# Mutating an antibody against AlpA

The target was the prophage CP4-57 regulatory protein AlpA, from Micromonosporaceae: MTRIPLMAIGEIRGRLGVGETRARVIVKRPGFPEPVWELSTGRVWLADEVEAWIAANRPDVAEPAEGDAGQ

The starting antibody Fv, with each chain numbered sequentially, was: VH: QVQLVQSGAEVKKPGASVKVSCKASGYTFTSSVMNWVRQAPGQGLEWIGWIITSSGRTKYNEKFKGRVTMTRDTSISTAYMELSRLRSDDTAVYYCATNLFYTKDGTDYWGQGTLVTVSS VL: DIQMTQSPSSLSASVGDRVTITCKASQNIDDYLAWFQQKPGKAPKALIYSASKLASGVPSRFSGSGSGTDFTLTISSLQPEDFATYYCQQRSIHGYTFGQGTKLEIK

The two are predicted to dock like this:
């Protein structure tokens, strides 16, 4: 509900905790979600599909900032 | 604690449909993906598809496309898998299994399984 | 699409043995592979994700390796509770695929 439904490469990079070059490699892998739009400024993905891929293949990544309790 | 509770065993005739439910508790249902997996007696595991519970978006194994429908009701944290035009080789235990968004531990969670028997 | 072939289909081993099970993908799946353990009458349990990372609570005698097309699950010192069927699974968002399974029996 409060979650933005889309991600660009920057959001994916931040979610995965990787640099821009590595993020660009990851998003081109055959098992990664397809972008839903390709704009002049870049590709756009559905956030829920990226999260589903992360849940299956990268459960080790840190939670998004919204869950920053217990520091 | 995370728990997935499935509906009870079903006996069906060829040509019928079956709808298996999977009620979730102990986690944020809409921050997850629900998988459906089956296992025929004495056989291996077979992936049927997934549903992203927030949006209802699905992906189905091509083997089942046209016969399977996955849905969910977020108001009661329940996922459903319906398989139509049943035949005897659809006899199997059907599992729901979830992967949660926003965890770090690699743990998956499985329902207890639902035996569906298709016989004439 | 992506087929997963496990070897061997079954094997017998003794407590204390080192056991190796392999899984081969029909195409490059990077490290997007999980390993599962299943005991009779029970749901499967995840052991390994990302080819080599242990799921929480899994004993360190289990390890996974590989990337691309060739993957290995190793149990360094077999325990009585490890007799089960093991499955690999590739996890492309476009469709998952299990291997056919490897049954590990007591010798």
């Amino acid at each position: 509900m409060t979650r933005i439904p889309l991600m660009a490469i920057g959001e994916i990079r931040g979610r995965l905790g990787v640099g821009e070059t590595r993020a660009r490699v990851i998003v081109k892998r055959p098992g990664f979600p397809e972008p839903v739009w390709e704009l002049s400024t870049g590709r756009v993905w559905l956030a829920d599909e990226v999260e589903a891929w992360i849940a299956a293949n990268r459960p080790d990544v840190a939670e998004p900032a919204e869950g920053d309790a217990g520091q | 604690q995370v728990q997935l509770v499935q509906s009870g065993a079903e006996v069906k005739k060829p040509g019928a449909s079956v709808k298996v439910s999977c009620k979730a508790s102990g986690y944020t249902f809409t921050s997850s993906v629900m998988n459906w997996v089956r296992q025929a007696p004495g056989q291996g595991l077979e992936w049927i598809g997934w549903i992203i519970t927030s949006s209802g978006r699905t992906k189905y194994n091509e083997k089942f496309k046209g016969r399977v429908t996955m849905t969910r009701d977020t108001s009661i944290s329940t996922a459903y898998m319906e398989l139509s035009r049943l035949r005897s080789d659809d006899t199997a235990v059907y599992y729901c299994a979830t992967n949660l968004f926003y965890t770090k531990d690699g743990t998956d969670y499985w329902g207890q399984g639902t035996l569906v028997t298709v016989s004439s | 699409d992506i087929q997963m072939t496990q070897s061997p289909s079954s094997l017998s081993a003794s407590v204390g043995d080192r056991v190796t099970i392999t899984c081969k993908a029909s195409q490059n799946i990077d490290d997007y592979l999980a390993w599962f353990q299943q005991k009779p009458g029970k749901a499967p349990k995840a052991l390994i994700y990302s080819a080599s990372k242990l799921a929480s609570g899994v004993p360190s005698r289990f390890s996974g390796s590989g990337s691309g097309t060739d993957f290995t699950l190793t149990i360094s010192s077999l325990q009585p509770e490890d007799f089960a069927t093991y499955y690999c699974q590739q996890r492309s968002i476009h469709g998952y695929t299990f291997g056919q399974g490897t049954k590990l029996e007591i010798k």

The structures and binding effects that follow, however plausible, were computed and not measured.

## Heavy R57I, heavy F101L and light Y96D

Heavy Arg57, in CDR-H2, touched target Leu46 and formed a salt bridge with Glu49. In the third loops, heavy Phe101 lay against target Glu51, Ala52 and Ala55, while light Tyr96 grazed Ala56. This mutant was predicted to bind far worse than the starting design, our reference. It had no reliable pose. Losing the salt bridge may have mattered, but the three mutations could not be separated.

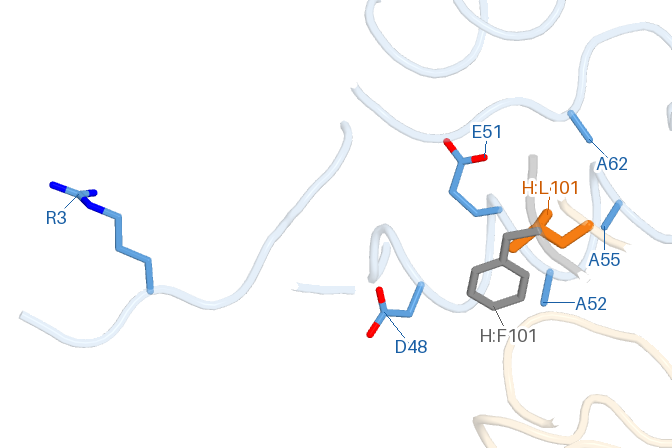
Heavy F101L near target Glu51, Ala52 and Ala55, with the old side chain gray, the new one orange and the target blue. In every panel, a dashed line is a polar contact in that particular model; a bond that most other predictions lack is treated as absent in the text.

## Light Y32R

Light Tyr32, in CDR-L1, rested on target Trp53 and Asn57. With arginine there, predicted affinity decreased sharply. The model could not place the antibody confidently, perhaps because nearby target Arg29 repelled the added positive charge.

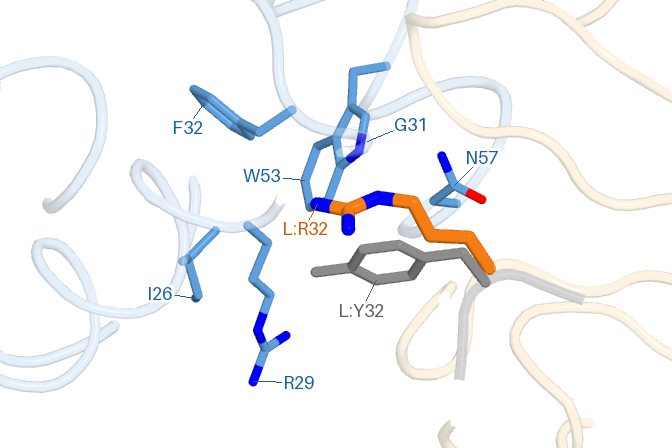
Light Y32R, laid onto the reference pose, near target Arg29, Trp53 and Asn57.

## Light Y32L

Next, that same tyrosine against target Trp53 and Asn57 became leucine. The mutant was predicted to bind far better and became the reference. Leucine kept both contacts and added target Gly31, although light His94 lost its hydrogen bond to the target's Pro30 backbone. A smaller side chain without positive charge probably fitted this corner more comfortably.

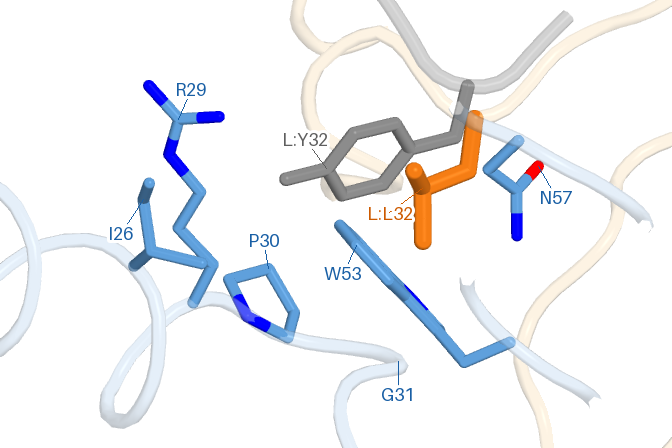
Light Y32L among target Gly31, Trp53 and Asn57.

## Heavy Y102G

Heavy Tyr102, in CDR-H3, leaned on target Arg15 and Glu51. Replacing it with glycine was predicted to weaken binding, so the reference stood. Glycine only skimmed target Pro59 and Val61 through Glu63. New contacts elsewhere, including heavy Phe101 with target Pro64, apparently did not make up for the ring.

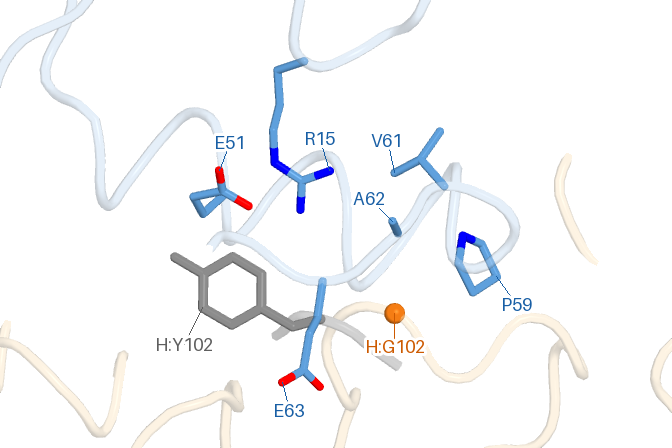
Heavy Y102G with target Arg15, Glu51, Pro59 and Ala62.

## Heavy T103S

Next door, heavy Thr103 brushed target Pro59 and Ala62. Serine left predicted affinity about the same and was not adopted here. It still brushed Pro59, and heavy Lys104 gained a backbone hydrogen bond to that proline. Threonine's methyl group seemed dispensable.

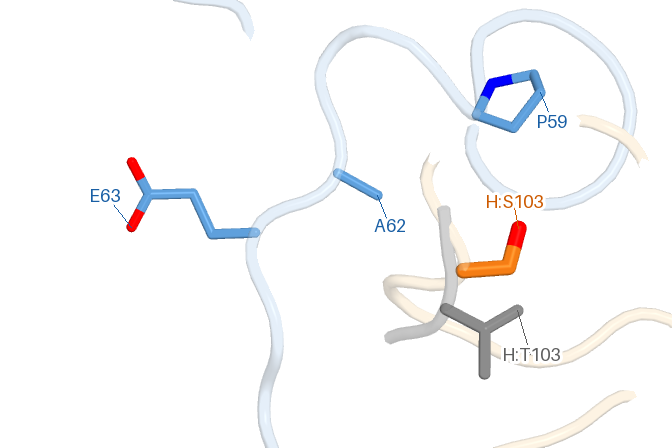
Heavy T103S beside target Pro59, Ala62 and Glu63.

## Heavy T103S, light L32E and light I93M

Heavy Thr103 again had only its faint contacts, while light Leu32 touched target Gly31, Trp53 and Asn57. Light Ile93, in CDR-L3, sat against target Pro33, Ala52 and Trp53, with a backbone hydrogen bond to Gly31. Together, the mutations were predicted to strengthen binding, and all were carried forward.

Light Glu32 stayed against target Trp53 and Asn57, adding a hydrogen bond to Trp53 and a salt bridge with Arg29. Light Met93 preserved isoleucine's contacts, and heavy Ser103 grazed target Pro59. Elsewhere, light Asp31 paired with target Arg58 and heavy Ser54 hydrogen-bonded to target Asp48, while heavy Arg57 lost a salt bridge to Asp48. Charge complementarity was a plausible explanation, but glutamate was never tested alone.

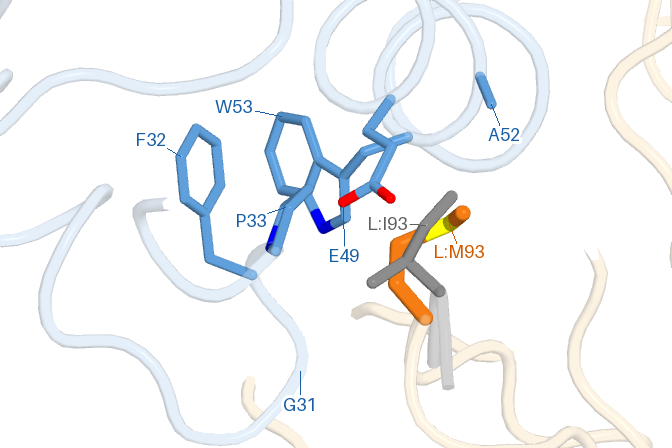
Light I93M against target Gly31, Pro33, Ala52 and Trp53.

## Light S92D

Light Ser92 lay at the fringe of target loop residues Pro30 and Gly31. Aspartate made the antibody much less likely to bind, by the model. No dependable pose emerged. Serine's faint contacts did not explain this, though a carboxylate may have sat poorly beside the loop's backbone oxygens.

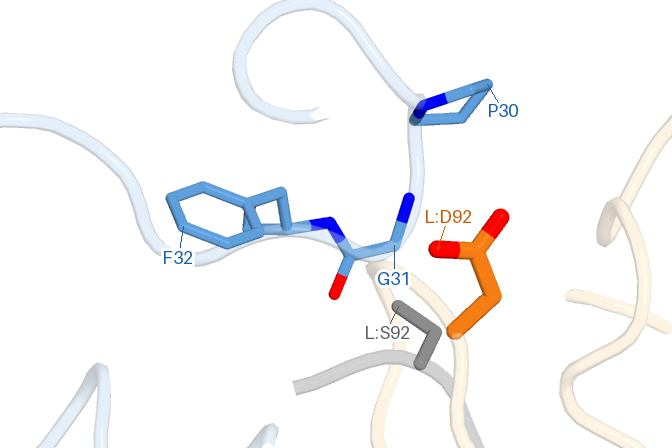
Light S92D, laid onto the reference pose, beside target Pro30, Gly31 and Phe32.

## Light R91V

Light Arg91 pressed against target Ala56 and hydrogen-bonded to its backbone, while its own backbone bonded to target Asn57. Valine was predicted to weaken binding greatly. The complex had no convincing arrangement, probably because a short, nonpolar side chain could replace neither arginine's reach nor its hydrogen bond.

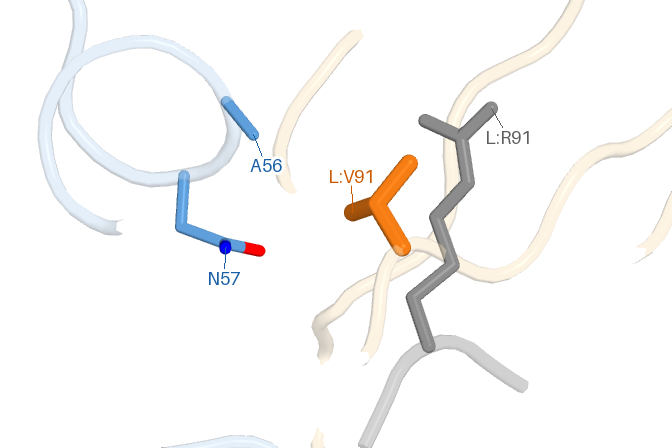
Light R91V next to target Ala56 and Asn57.

## Heavy N99L

Heavy Asn99, in CDR-H3, touched target Ala55. With leucine, predicted affinity increased, and this mutant became the reference. Leucine covered both Ala55 and Ala56 on the target helix. Their methyl groups offered a nonpolar surface, which likely suited a hydrocarbon side chain better than an amide.

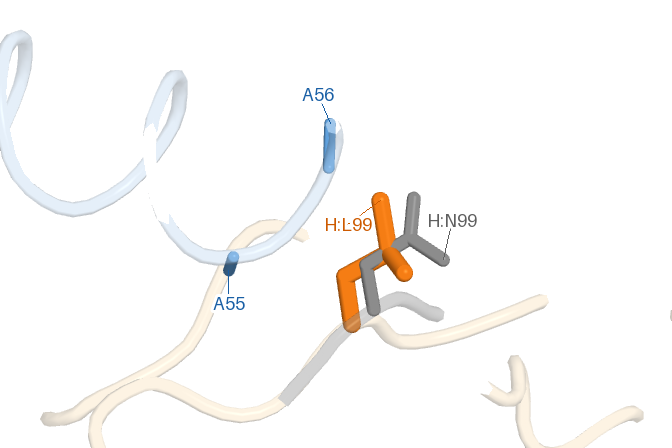
Heavy N99L facing target Ala55 and Ala56.

## Heavy F101I

Heavy Phe101 now lay across target Asp48, Glu51 and Ala52. The isoleucine mutant was predicted to bind about as well and was not kept. Isoleucine touched only Glu51, and heavy Leu99 lost target Ala55. However, heavy Arg57 regained its salt bridge to target Asp48 as heavy Ser54 let go, and light Met93 reached target Glu49. These shifts may have offset the missing ring.

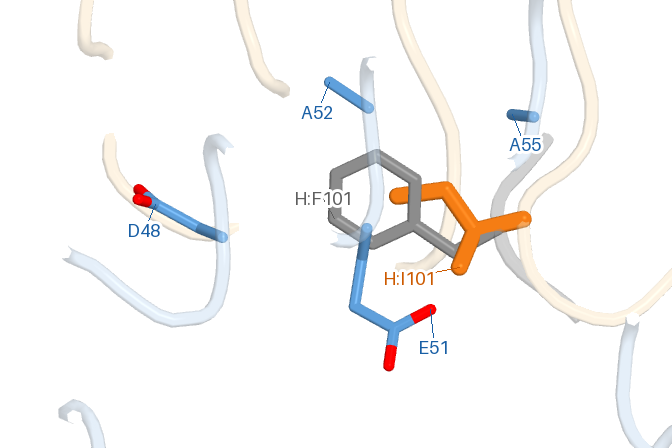
Heavy F101I along target Asp48, Glu51, Ala52 and Ala55.

## Heavy G106D

Heavy Gly106, later in CDR-H3, made glancing contact with target Pro59. Predicted affinity decreased steeply with aspartate. No trustworthy pose remained to show why. The loop may have needed glycine's small size or flexibility, or nearby target Asp60 may have repelled the charge.

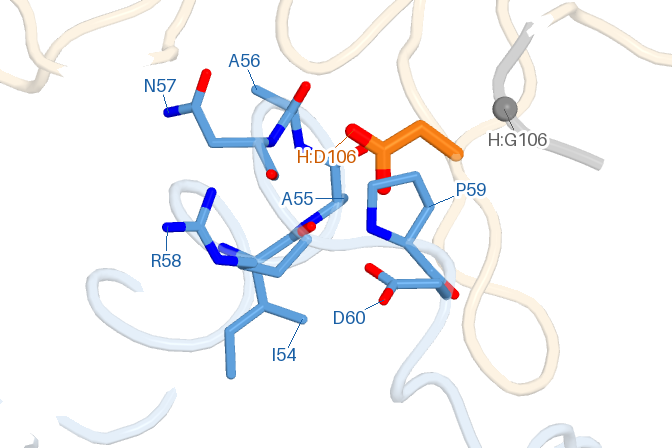
Heavy G106D, laid onto the reference pose, near target Arg58, Pro59 and Asp60.

## Heavy Y102K

Heavy Tyr102 still rested on target Glu51 when it was changed to lysine. This mutant was far less likely to bind, by the model. Lysine made no lasting target contact, despite being opposite in charge to that glutamate. As with glycine, the result suggested that tyrosine's broad ring mattered.

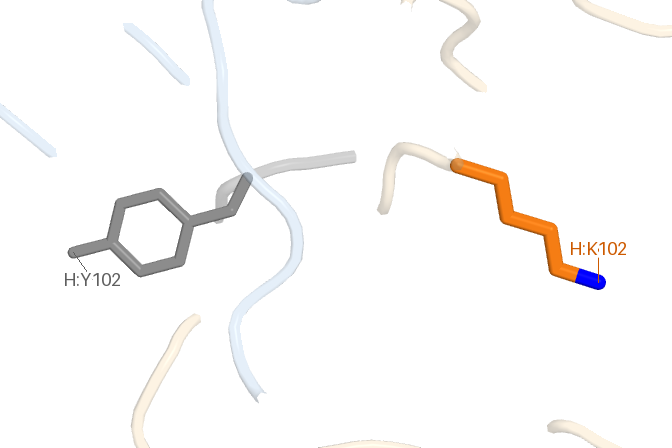
Heavy Y102K, with the old binder laid onto the new pose and no target residue close enough to draw.

## Heavy S55Y, R57W and L100G

Heavy Ser55 hydrogen-bonded to target Asp48, and heavy Arg57 lay against target Leu46 and its salt-bridge partner Glu49. Heavy Leu100 just reached target Ala55. The combination was predicted to bind much worse. It gave no credible pose. Lost charge pairing, crowding in CDR-H2 or a looser CDR-H3 could each have contributed.

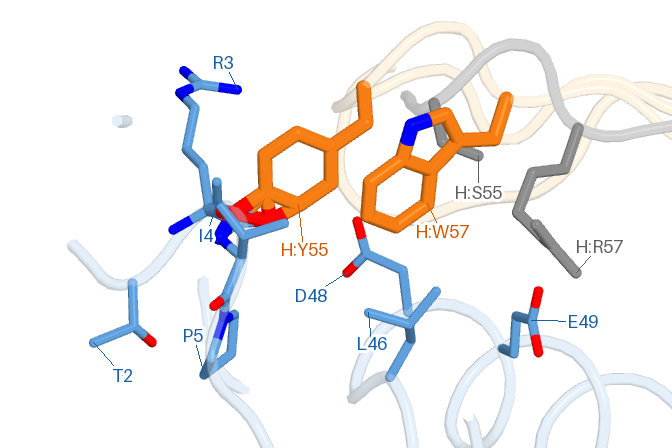
Heavy R57W and S55Y near target Leu46, Asp48 and Glu49.

## Light N28E

Light Asn28, in CDR-L1, grazed target Pro30. Glutamate made little difference to predicted affinity, and the reference stayed. The new side chain found no persistent partner, suggesting a peripheral position.

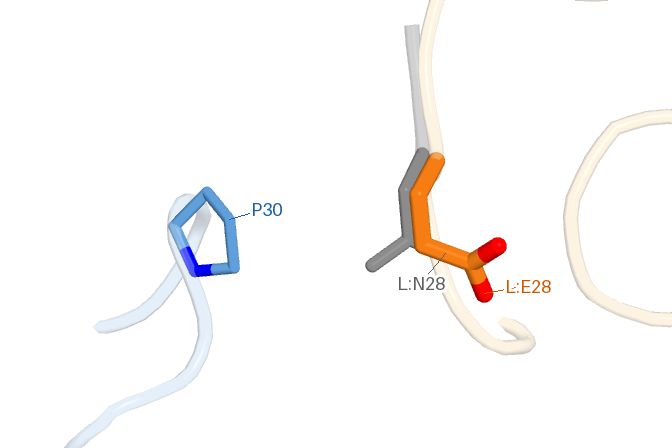
Light N28E near target Pro30.

## Heavy S55Y

Heavy Ser55, hydrogen-bonded to target Asp48, was now mutated alone. Tyrosine left predicted binding essentially unchanged and was not retained. It lay against target Leu46 and Asp48 and bonded to the Asp48 backbone, while heavy Ile52 lost target Ala52, apparently an even trade. The earlier triple mutant's decline therefore probably involved heavy R57W, heavy L100G or an interaction among the mutations.

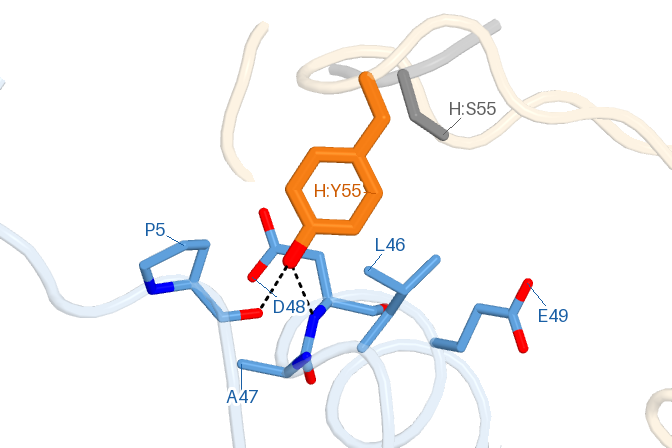
Heavy S55Y beside target Leu46, Asp48 and Glu49.

## The resulting design

The best design carried heavy N99L and T103S with light Y32E and I93M. It had a confidently modelled interface and was predicted to bind far better than the start.

Its sequence was: VH: QVQLVQSGAEVKKPGASVKVSCKASGYTFTSSVMNWVRQAPGQGLEWIGWIITSSGRTKYNEKFKGRVTMTRDTSISTAYMELSRLRSDDTAVYYCATLLFYSKDGTDYWGQGTLVTVSS VL: DIQMTQSPSSLSASVGDRVTITCKASQNIDDELAWFQQKPGKAPKALIYSASKLASGVPSRFSGSGSGTDFTLTISSLQPEDFATYYCQQRSMHGYTFGQGTKLEIK

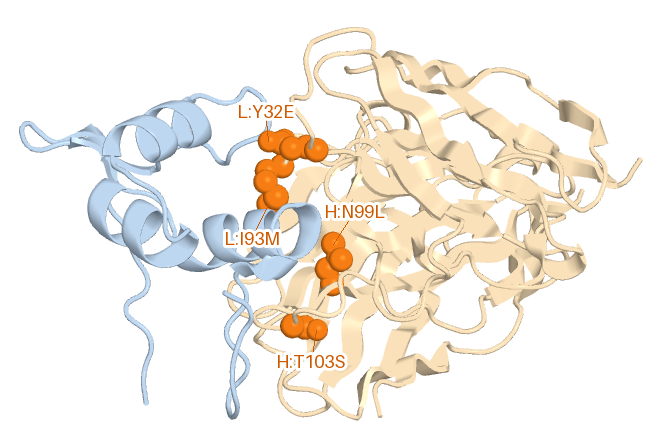
The final complex, with the target pale blue, the binder pale orange and the changed side chains as orange spheres.

## What the predictions favored

Along the target helix, the predictions favored nonpolar cover: leucine at heavy 99 over Ala55 and Ala56, and tyrosine at heavy 102 against Glu51. Heavy 101 accepted phenylalanine or isoleucine. Light 93 held isoleucine or methionine against target Pro33, Ala52 and Trp53. At light 32, leucine outdid tyrosine, and glutamate, pairing with target Arg29, belonged to a further improved combination.

Polar contacts surrounded this core. Light Arg91 bonded to the target's Ala56 backbone, light Asp31 paired with target Arg29 and Arg58, and light His94 held the backbone of target Pro30 and Phe32. Heavy Arg57 paired with target Glu49 and seemed worth keeping, although it was only replaced alongside other mutations.

Heavy 55, heavy 103 and light 28 tolerated the substitutions tried. The predictions argued against arginine at light 32, valine at light 91, glycine or lysine at heavy 102, and aspartate at light 92 or heavy 106, even though those last two positions had scarcely touched the target.